Researcher: How can a nanobody grip a surface that mixes greasy side chains, charges and backbone groups that water already satisfies? The target is a LexA family protein from Mitsuokella, possibly a single domain of it.

Target sequence: MISGKFFALRVCGHSMEPRIQEGDVVIVRRQNYVENGEIAIVLIDGEEATAKEVKESADGITLIGHNTAVYTPHFYSAQEVKNLPVQIIGRVVQSIRKF

Starting nanobody, numbered sequentially along the chain like the target: QVQLQESGGGLVQAGGSLRLSCAASGTIFDLSVLGWYRQAPGKERELVASIIGIGSAYYADSVKGRFTISRDNAKNTVYLQMNSLKPEDTAVYYCAVRELVVDDGGKLPKYWGQGTQVTVSS

The predicted pose of the binder on its target:
């Protein structure tokens, strides 16, 4: 089910550079899933929100940053996704940057 | 500026229940992360449960299935329902809030309540 609600988050990190940069505002559609290759807002361990490309499989999920200098792809097993947890809270649909 | 005030702590026997309340004054945005932390004597403060204003909830493994966090936006209040209490749940419980931002690391909550004591006797 697609949520009709959107929200905006400020970006304070570098792991999705050059596409999403520190100081950007991302527009996020509230939903708990994404298709492979889409960029999600992911809440890890209830505390850390991060924007990453997501690749899902039966064995777990892989979070992929676009700036490999600062983020190596990180696999979370299906058990870790349940137990940390690793929660998709929305899909990034737009990023806005002021010059 | 946000001020937080916890209530509802007390002494309870093991197996019992308590409901903690955290009243917030000031503006709390829908995307704030509201959390309950606890600190037992001689231990580090630990996250117990958190909720994003849009309804996502997190629980530490030690409390899953026993504790429920909820939010009442009309009253600007967050609750922690604690069931099946154990002596190891004894601690000062703190309400806290932080802004949700996208980054490569987590941040500690910016605003904290003063805490409420929960004591679970065996």
């Amino acid at each position: 089910m697609i949520s009709g609600k959107f929200f905006a988050l400020r970006v304070c990190g570098h792991s999705m550079e050059p596409r999403i940069q520190e100081g950007d505002v991302v527009i996020v559609r509230r939903q708990n899933y994404v298709e492979n290759g889409e960029i999600a807002i992911v809440l890890i361990d209830g505390e850390e929100a991060t924007a990453k490309e997501v690749k899902e499989s039966a064995d777990g999920i892989t979070l992929i940053g676009h700036n490999t200098a600062v983020y190596t792809p990180h696999f979370y097993s299906a058990q870790e996704v349940k137990n940390l947890p690793v929660q998709i809270i929305g899909r990034v649909v737009q990023s806005i940057r002021k010059f | 500026q946000v001020q937080l005030q916890e209530s509802g702590g007390g002494l309870v026997q093991a197996g019992g229940s308590l409901r903690l309340s955290c009243a917030a004054s000031g503006t709390i945005f829908d995307l704030s992360v509201l959390g309950w932390y606890r600190q037992a004597p001689g231990k580090e403060r630990e996250l117990v449960a958190s909720i994003i204003g849009i309804g996502s909830a997190y629980y530490a493994d030690s409390v899953k299935g026993r504790f429920t966090i909820s939010r009442d936006n009309a009253k600007n209040t967050v609750y922690l329902q604690m069931n099946s209490l154990k002596p190891e749940d004894t601690a000062v419980y703190y309400c806290a809030v932080r802004e949700l931002v996208v980054d490569d690391g987590g941040k500690l909550p910016k605003y904290w309540g003063q805490g409420t004591q929960v004591t679970v006797s065996s």

Modeller: It must repay the displaced water with close packing and well-aligned polar partners. All the structures and outcomes here are computed, not measured.

Researcher: What do the nanobody substitutions R98E and L100I do in CDR3?

Modeller: The variant ranks worse than the start and has no reliable pose. Arg98 hydrogen-bonds to the backbone of target Glu47, where a glutamate might be repelled. Isoleucine could also disturb the fit of Leu100 against target Leu9 and Ala49.

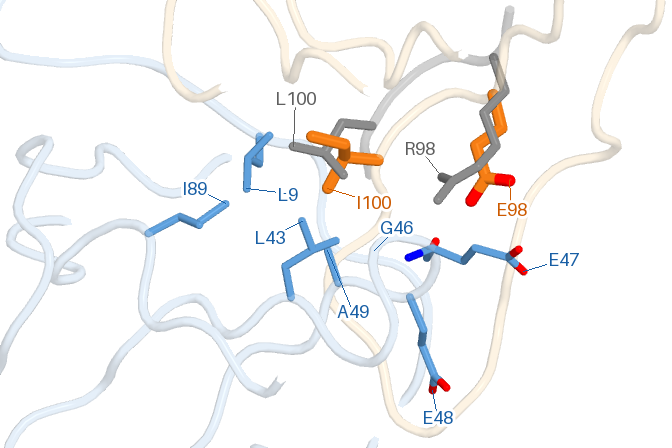
R98E and L100I near target Leu9, Glu47 and Ala49, with old side chains gray, new ones orange and target residues blue. The close-ups each come from a single predicted structure, whose polar contacts are dashed; the text counts only contacts that most of the models share.

Researcher: And R98F with I52V in CDR2?

Modeller: That pair is expected to hurt, and its placement is uncertain. Valine shortens the side chain touching target Leu43, while phenylalanine cannot supply arginine's hydrogen bond.

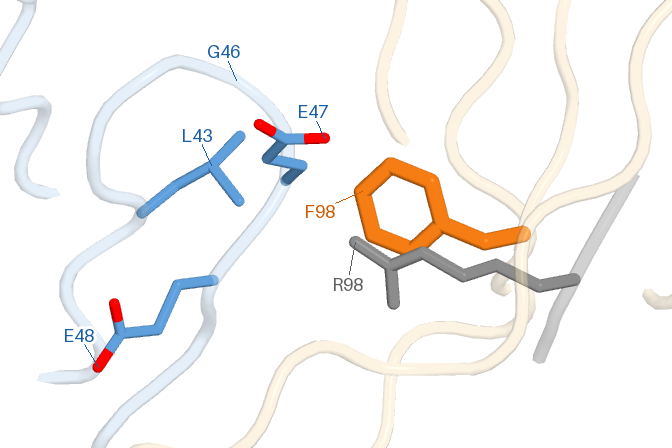
R98F beside target Gly46 and Glu47.

Researcher: What about S50P, Y58F and V101P?

Modeller: They are predicted to destabilize the complex, leaving no dependable structure. Ser50 hydrogen-bonds to the backbone of target Gly46, Tyr58 rests on target Pro85, and Val101 lies against target Arg10. Prolines remove backbone donors and could distort either segment.

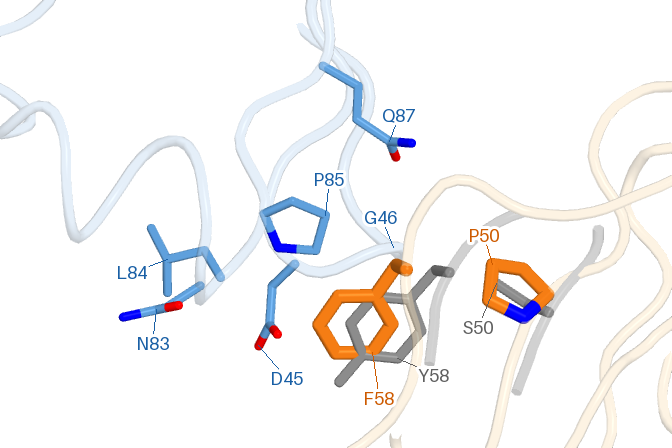
S50P and Y58F, overlaid on the earlier pose, near target Gly46 and Pro85.

Researcher: How do V102Y and D104Y fare?

Modeller: Expected affinity falls, and the pose is unresolved. Val102 pairs its backbone with target Arg10 and Cys12, where a large ring may crowd the fit. Asp104 has no steady contact to lose.

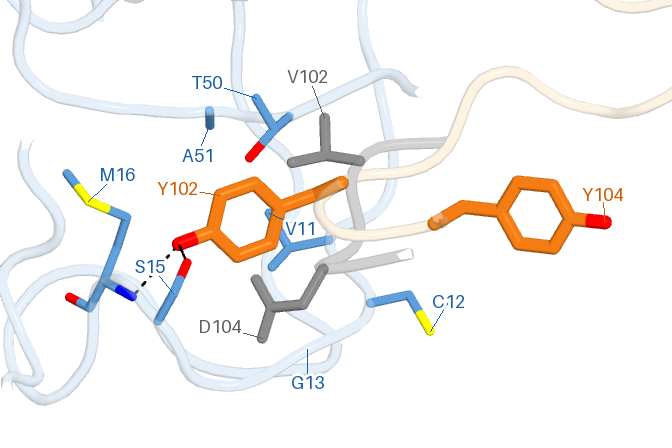
V102Y and D104Y near target Val11, Cys12 and Ser15.

Researcher: What happens with I54F and V102S?

Modeller: This variant ranks better and becomes the current lead. In CDR2, Phe54 extends the packing on target Phe7 and Arg30 to Lys5 and Phe6. Ser102 trades valine's greasy contacts for hydrogen bonds around target Cys12, Gly13 and Ser15. The pose also shifts, so credit is hard to assign.

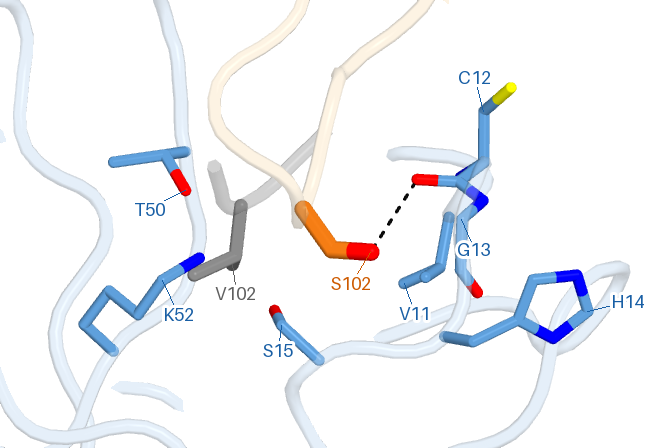
V102S near target Cys12, Gly13 and Ser15, with the old binder overlaid on the new pose.

Researcher: And adding V33I in CDR1 with D103T?

Modeller: Together they are expected to enhance affinity, and both are kept. The pose moves again: Asp103 had bonded to target His14 and Ser15, whereas Thr103 makes backbone bonds with target Ala49 and Thr50, perhaps seating CDR3 along that strand. Ile33 only grazes the target.

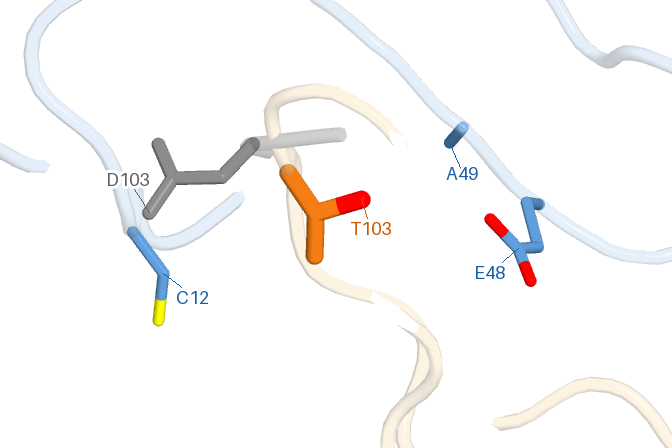
D103T near target Glu48 and Ala49, with the old binder overlaid on the new pose.

Researcher: What do S56N and A57Q bring to CDR2?

Modeller: The ranking is essentially unchanged, so the current lead stays. Neither original residue has a steady contact. Asn56 reaches target Ile89 and Gln57 brushes target Gln87, apparently to little effect.

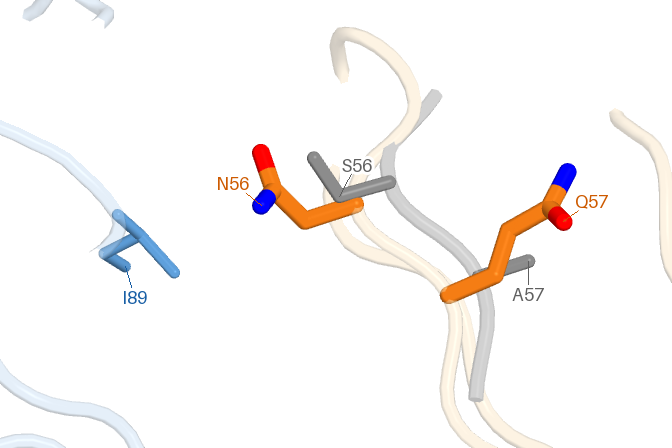
S56N and A57Q near target Ile89.

Researcher: How about F54N, R98G and G106T?

Modeller: They are predicted to destabilize the complex greatly, with no trustworthy pose. Asparagine removes the ring lying on target Phe7, glycine forfeits Arg98's salt bridge to target Glu47, and threonine adds bulk beside target Glu48. Any could contribute.

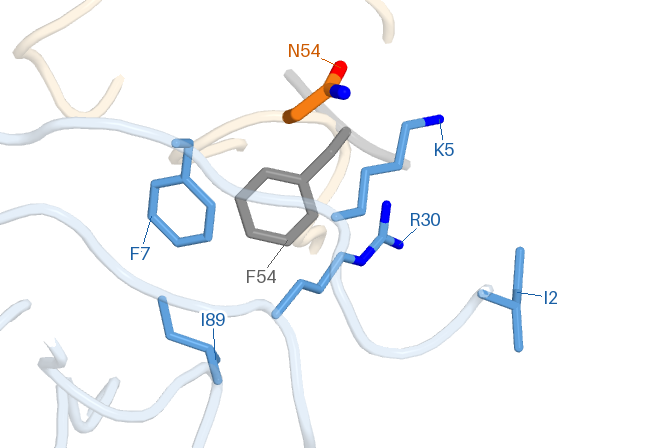
F54N near target Phe7 and Arg30.

Researcher: And R98G with S56N and Y58S?

Modeller: This combination is expected to help and becomes the current lead. Ser58 keeps tyrosine's contact with target Pro85 and adds a hydrogen bond to target Gln87, which Asn56 skims. Gly98 loses the salt bridge to target Glu47, but the nanobody's Lys107 forms one, possibly compensating. Arg98 is therefore dispensable here.

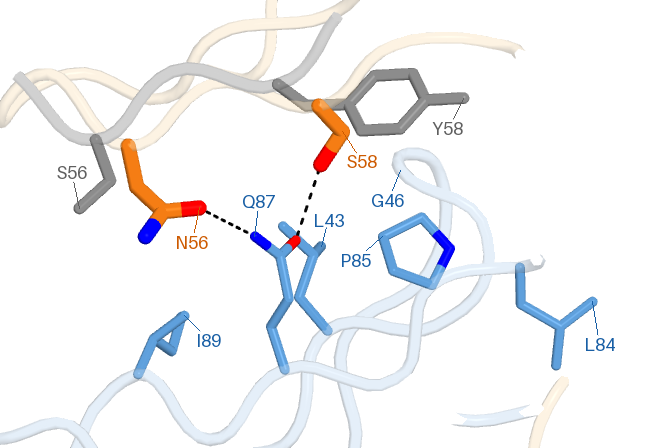
Y58S and S56N near target Pro85, Gln87 and Ile89.

Researcher: What if N56S and S102V restore those starting residues?

Modeller: The variant ranks far worse. Ser56 has no steady contact. Val102 keeps the backbone pairing and packs more widely, but loses serine's hydrogen bond to the backbone of target Ala51. The nanobody's Ser50 also releases target Gly46. Lost polar contacts may outweigh the added packing.

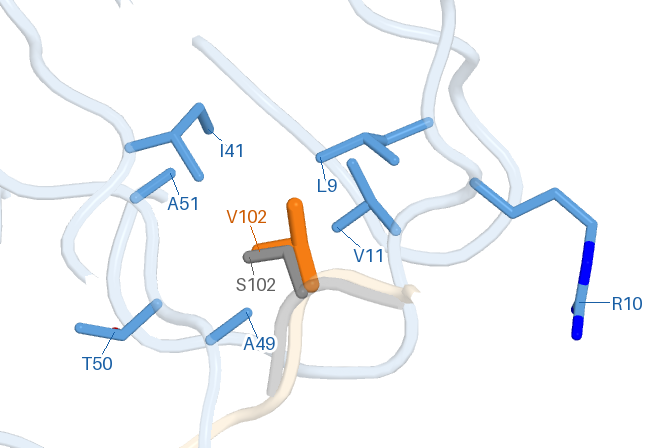
S102V among target Leu9, Val11 and Ala51.

Researcher: What about V101I and S102Y?

Modeller: They are expected to reduce affinity. Ile101 leaves target Arg10, and Tyr102, though still bonded to target Ala51, loses the backbone pairing with target Arg10 and Cys12. The extra bulk may push the strands apart.

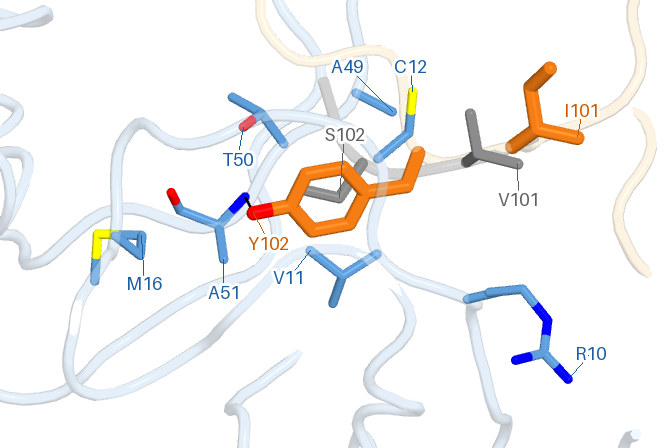
V101I and S102Y near target Arg10, Cys12 and Ala51.

Researcher: And S102Y alongside D30E and I33N in CDR1?

Modeller: That ranks far worse, with no convincing placement. Asp30 only skirts the target's N-terminus, while Ile33 packs on target Glu47. Losing that packing could compound crowding by tyrosine.

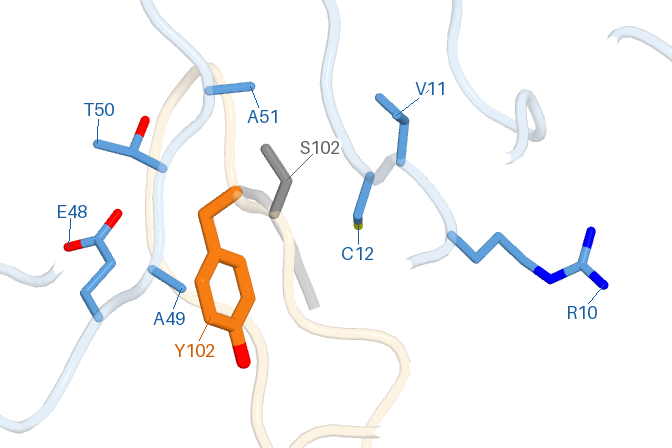
S102Y near target Val11, Cys12 and Ala51.

Researcher: How do S58H and D104F compare?

Modeller: A large drop in affinity is predicted, and the pose is unclear. In the current lead, Asp104 hydrogen-bonds to the target's His14–Ser15 loop, which a phenyl side chain cannot do. Histidine may also fit poorly where Ser58 meets target Gln87.

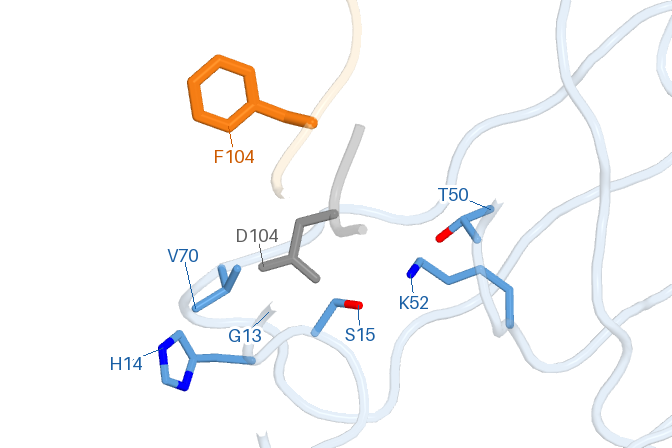
D104F, overlaid on the earlier pose, near target His14, Ser15 and Lys52.

Researcher: What do E99D and G105R do?

Modeller: They are expected to hurt badly, and no firm pose emerges. Aspartate may be too short for Glu99's salt bridge with target Arg10. Arginine could attract target Glu48, but the loop may need glycine's flexibility.

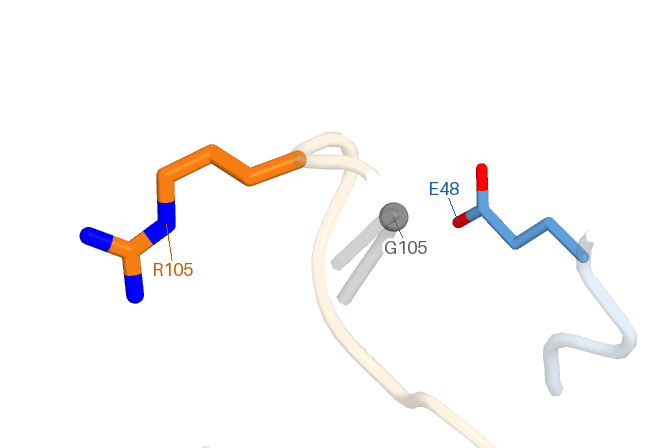
G105R beside target Glu48.

Researcher: And D30G with V101P?

Modeller: This variant ranks far worse and cannot be placed reliably. Asp30 makes little contact, so I suspect proline, which replaces the valine on target Arg10 and constrains the backbone beside Ser102's pairing. That remains an inference.

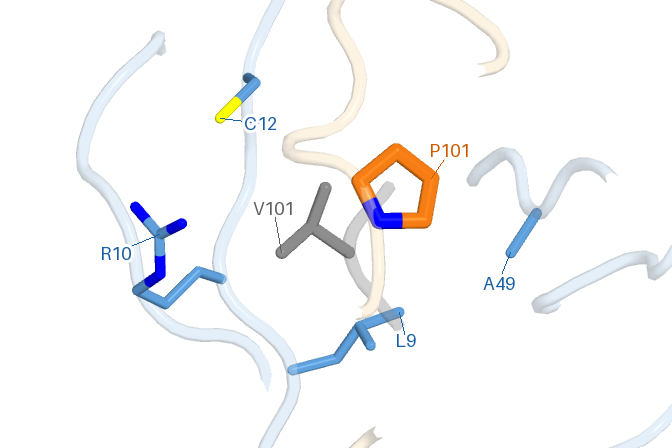
V101P, overlaid on the earlier pose, near target Arg10 and Cys12.

Researcher: What about I52T, A57Q and G106R?

Modeller: They are predicted to stabilize the complex, and all enter the current lead. Where Gly106 merely brushed target Glu48, Arg106 packs on target Glu47 and forms a salt bridge. Thr52 gives up packing on target Ile89, and Gln57 touches only lightly. The charge pair is a plausible, though unisolated, cause.

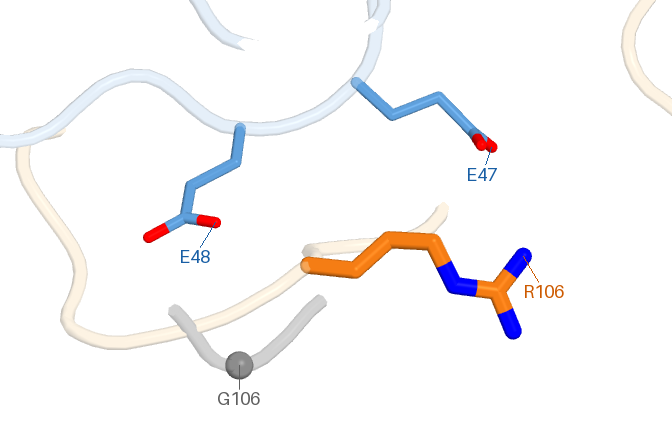
G106R beside target Glu47 and Glu48.

Researcher: How do the reversions F54I, N56S and S102V fare?

Modeller: Expected affinity is reduced. Ile54 keeps target Phe7 but loses Arg30, Ser56 loosens contact with target Leu43, and Val102 again lacks the hydrogen bond to target Ala51. These losses may add up.

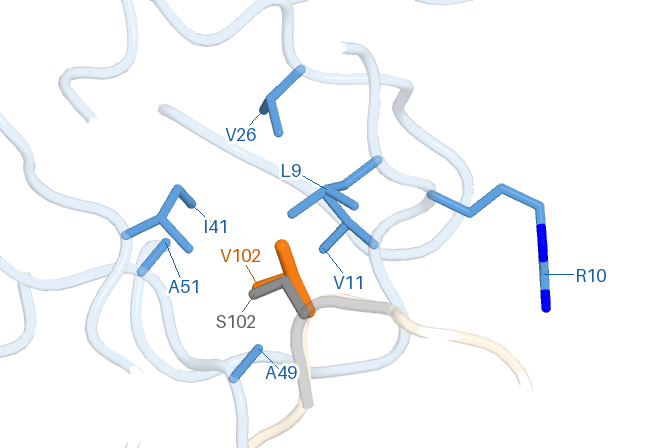
S102V near target Leu9, Val11 and Ala51.

Researcher: And S102D with R106K?

Modeller: The pair ranks far worse, which the contacts do not explain. Lys106 preserves the salt bridge, and Asp102 keeps serine's hydrogen bonds. Burying a charge against target Val11 and Ala51 may be costly.

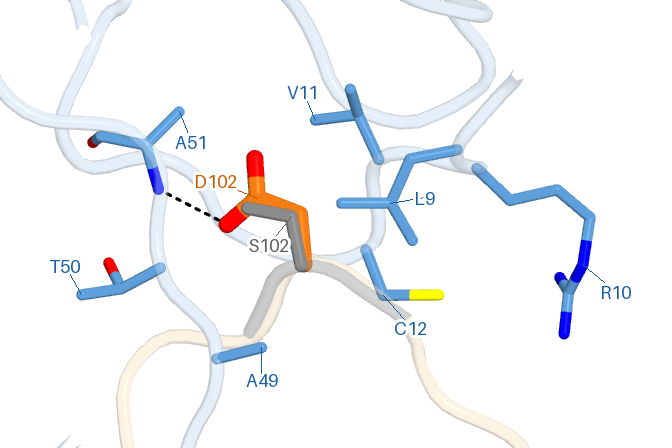
S102D near target Val11, Thr50 and Ala51.

Researcher: What happens with G105K and R106S?

Modeller: They are predicted to destabilize the complex severely, leaving the pose in doubt. Serine cannot form Arg106's salt bridge to target Glu47, and lysine may strain the loop where Gly105's backbone bonds to target Glu48.

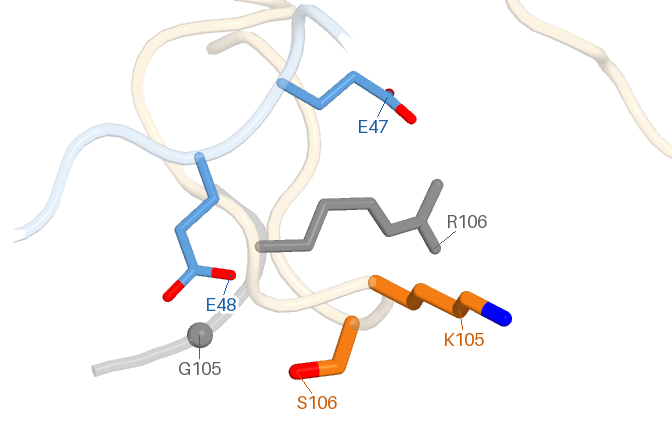
G105K and R106S, overlaid on the earlier pose, near target Glu47 and Glu48.

Researcher: Which design is best overall?

Modeller: The one carrying V33I, I52T, I54F, S56N, A57Q, Y58S, R98G, V102S, D103T and G106R. It ranks far better than the start, with a confidently predicted interface.

Final sequence: QVQLQESGGGLVQAGGSLRLSCAASGTIFDLSILGWYRQAPGKERELVASITGFGNQSYADSVKGRFTISRDNAKNTVYLQMNSLKPEDTAVYYCAVGELVSTDGRKLPKYWGQGTQVTVSS

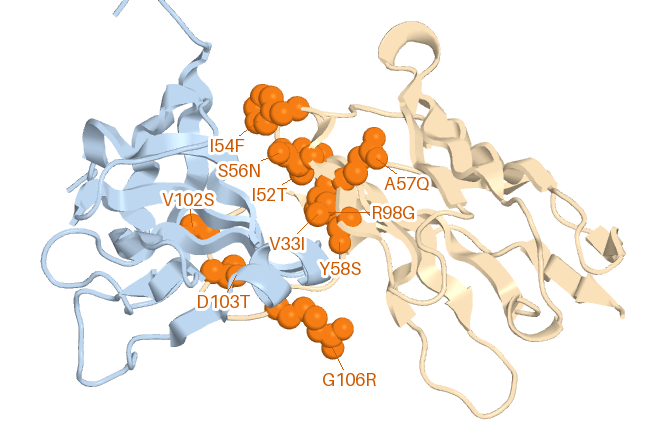
The final complex, target pale blue and binder pale orange, with side chains that differ from the start as orange spheres.

Researcher: What does this target want from a binder?

Modeller: The predictions favor a CDR3 that pairs its backbone with two target strands, through Ser102 at Arg10 and Cys12 and through Thr103 at Ala49. Position 102 seems to suit a small, neutral, polar side chain, preceded by nonpolar Leu100 and Val101. Complementary charges surround this core: Glu99 meets target Arg10, Asp104 meets target Lys52 and Ser15, and Arg106 meets target Glu47. In CDR2, they favor aromatic Phe54 against target Phe7 and Arg30, with serines at 50 and 58 bonding to the target's backbone.

They disfavor variants with proline at 101, valine, tyrosine or aspartate at 102, an aromatic at 104, or a long basic residue replacing Gly105. Because the substitutions always come in groups, each individual preference is an inference.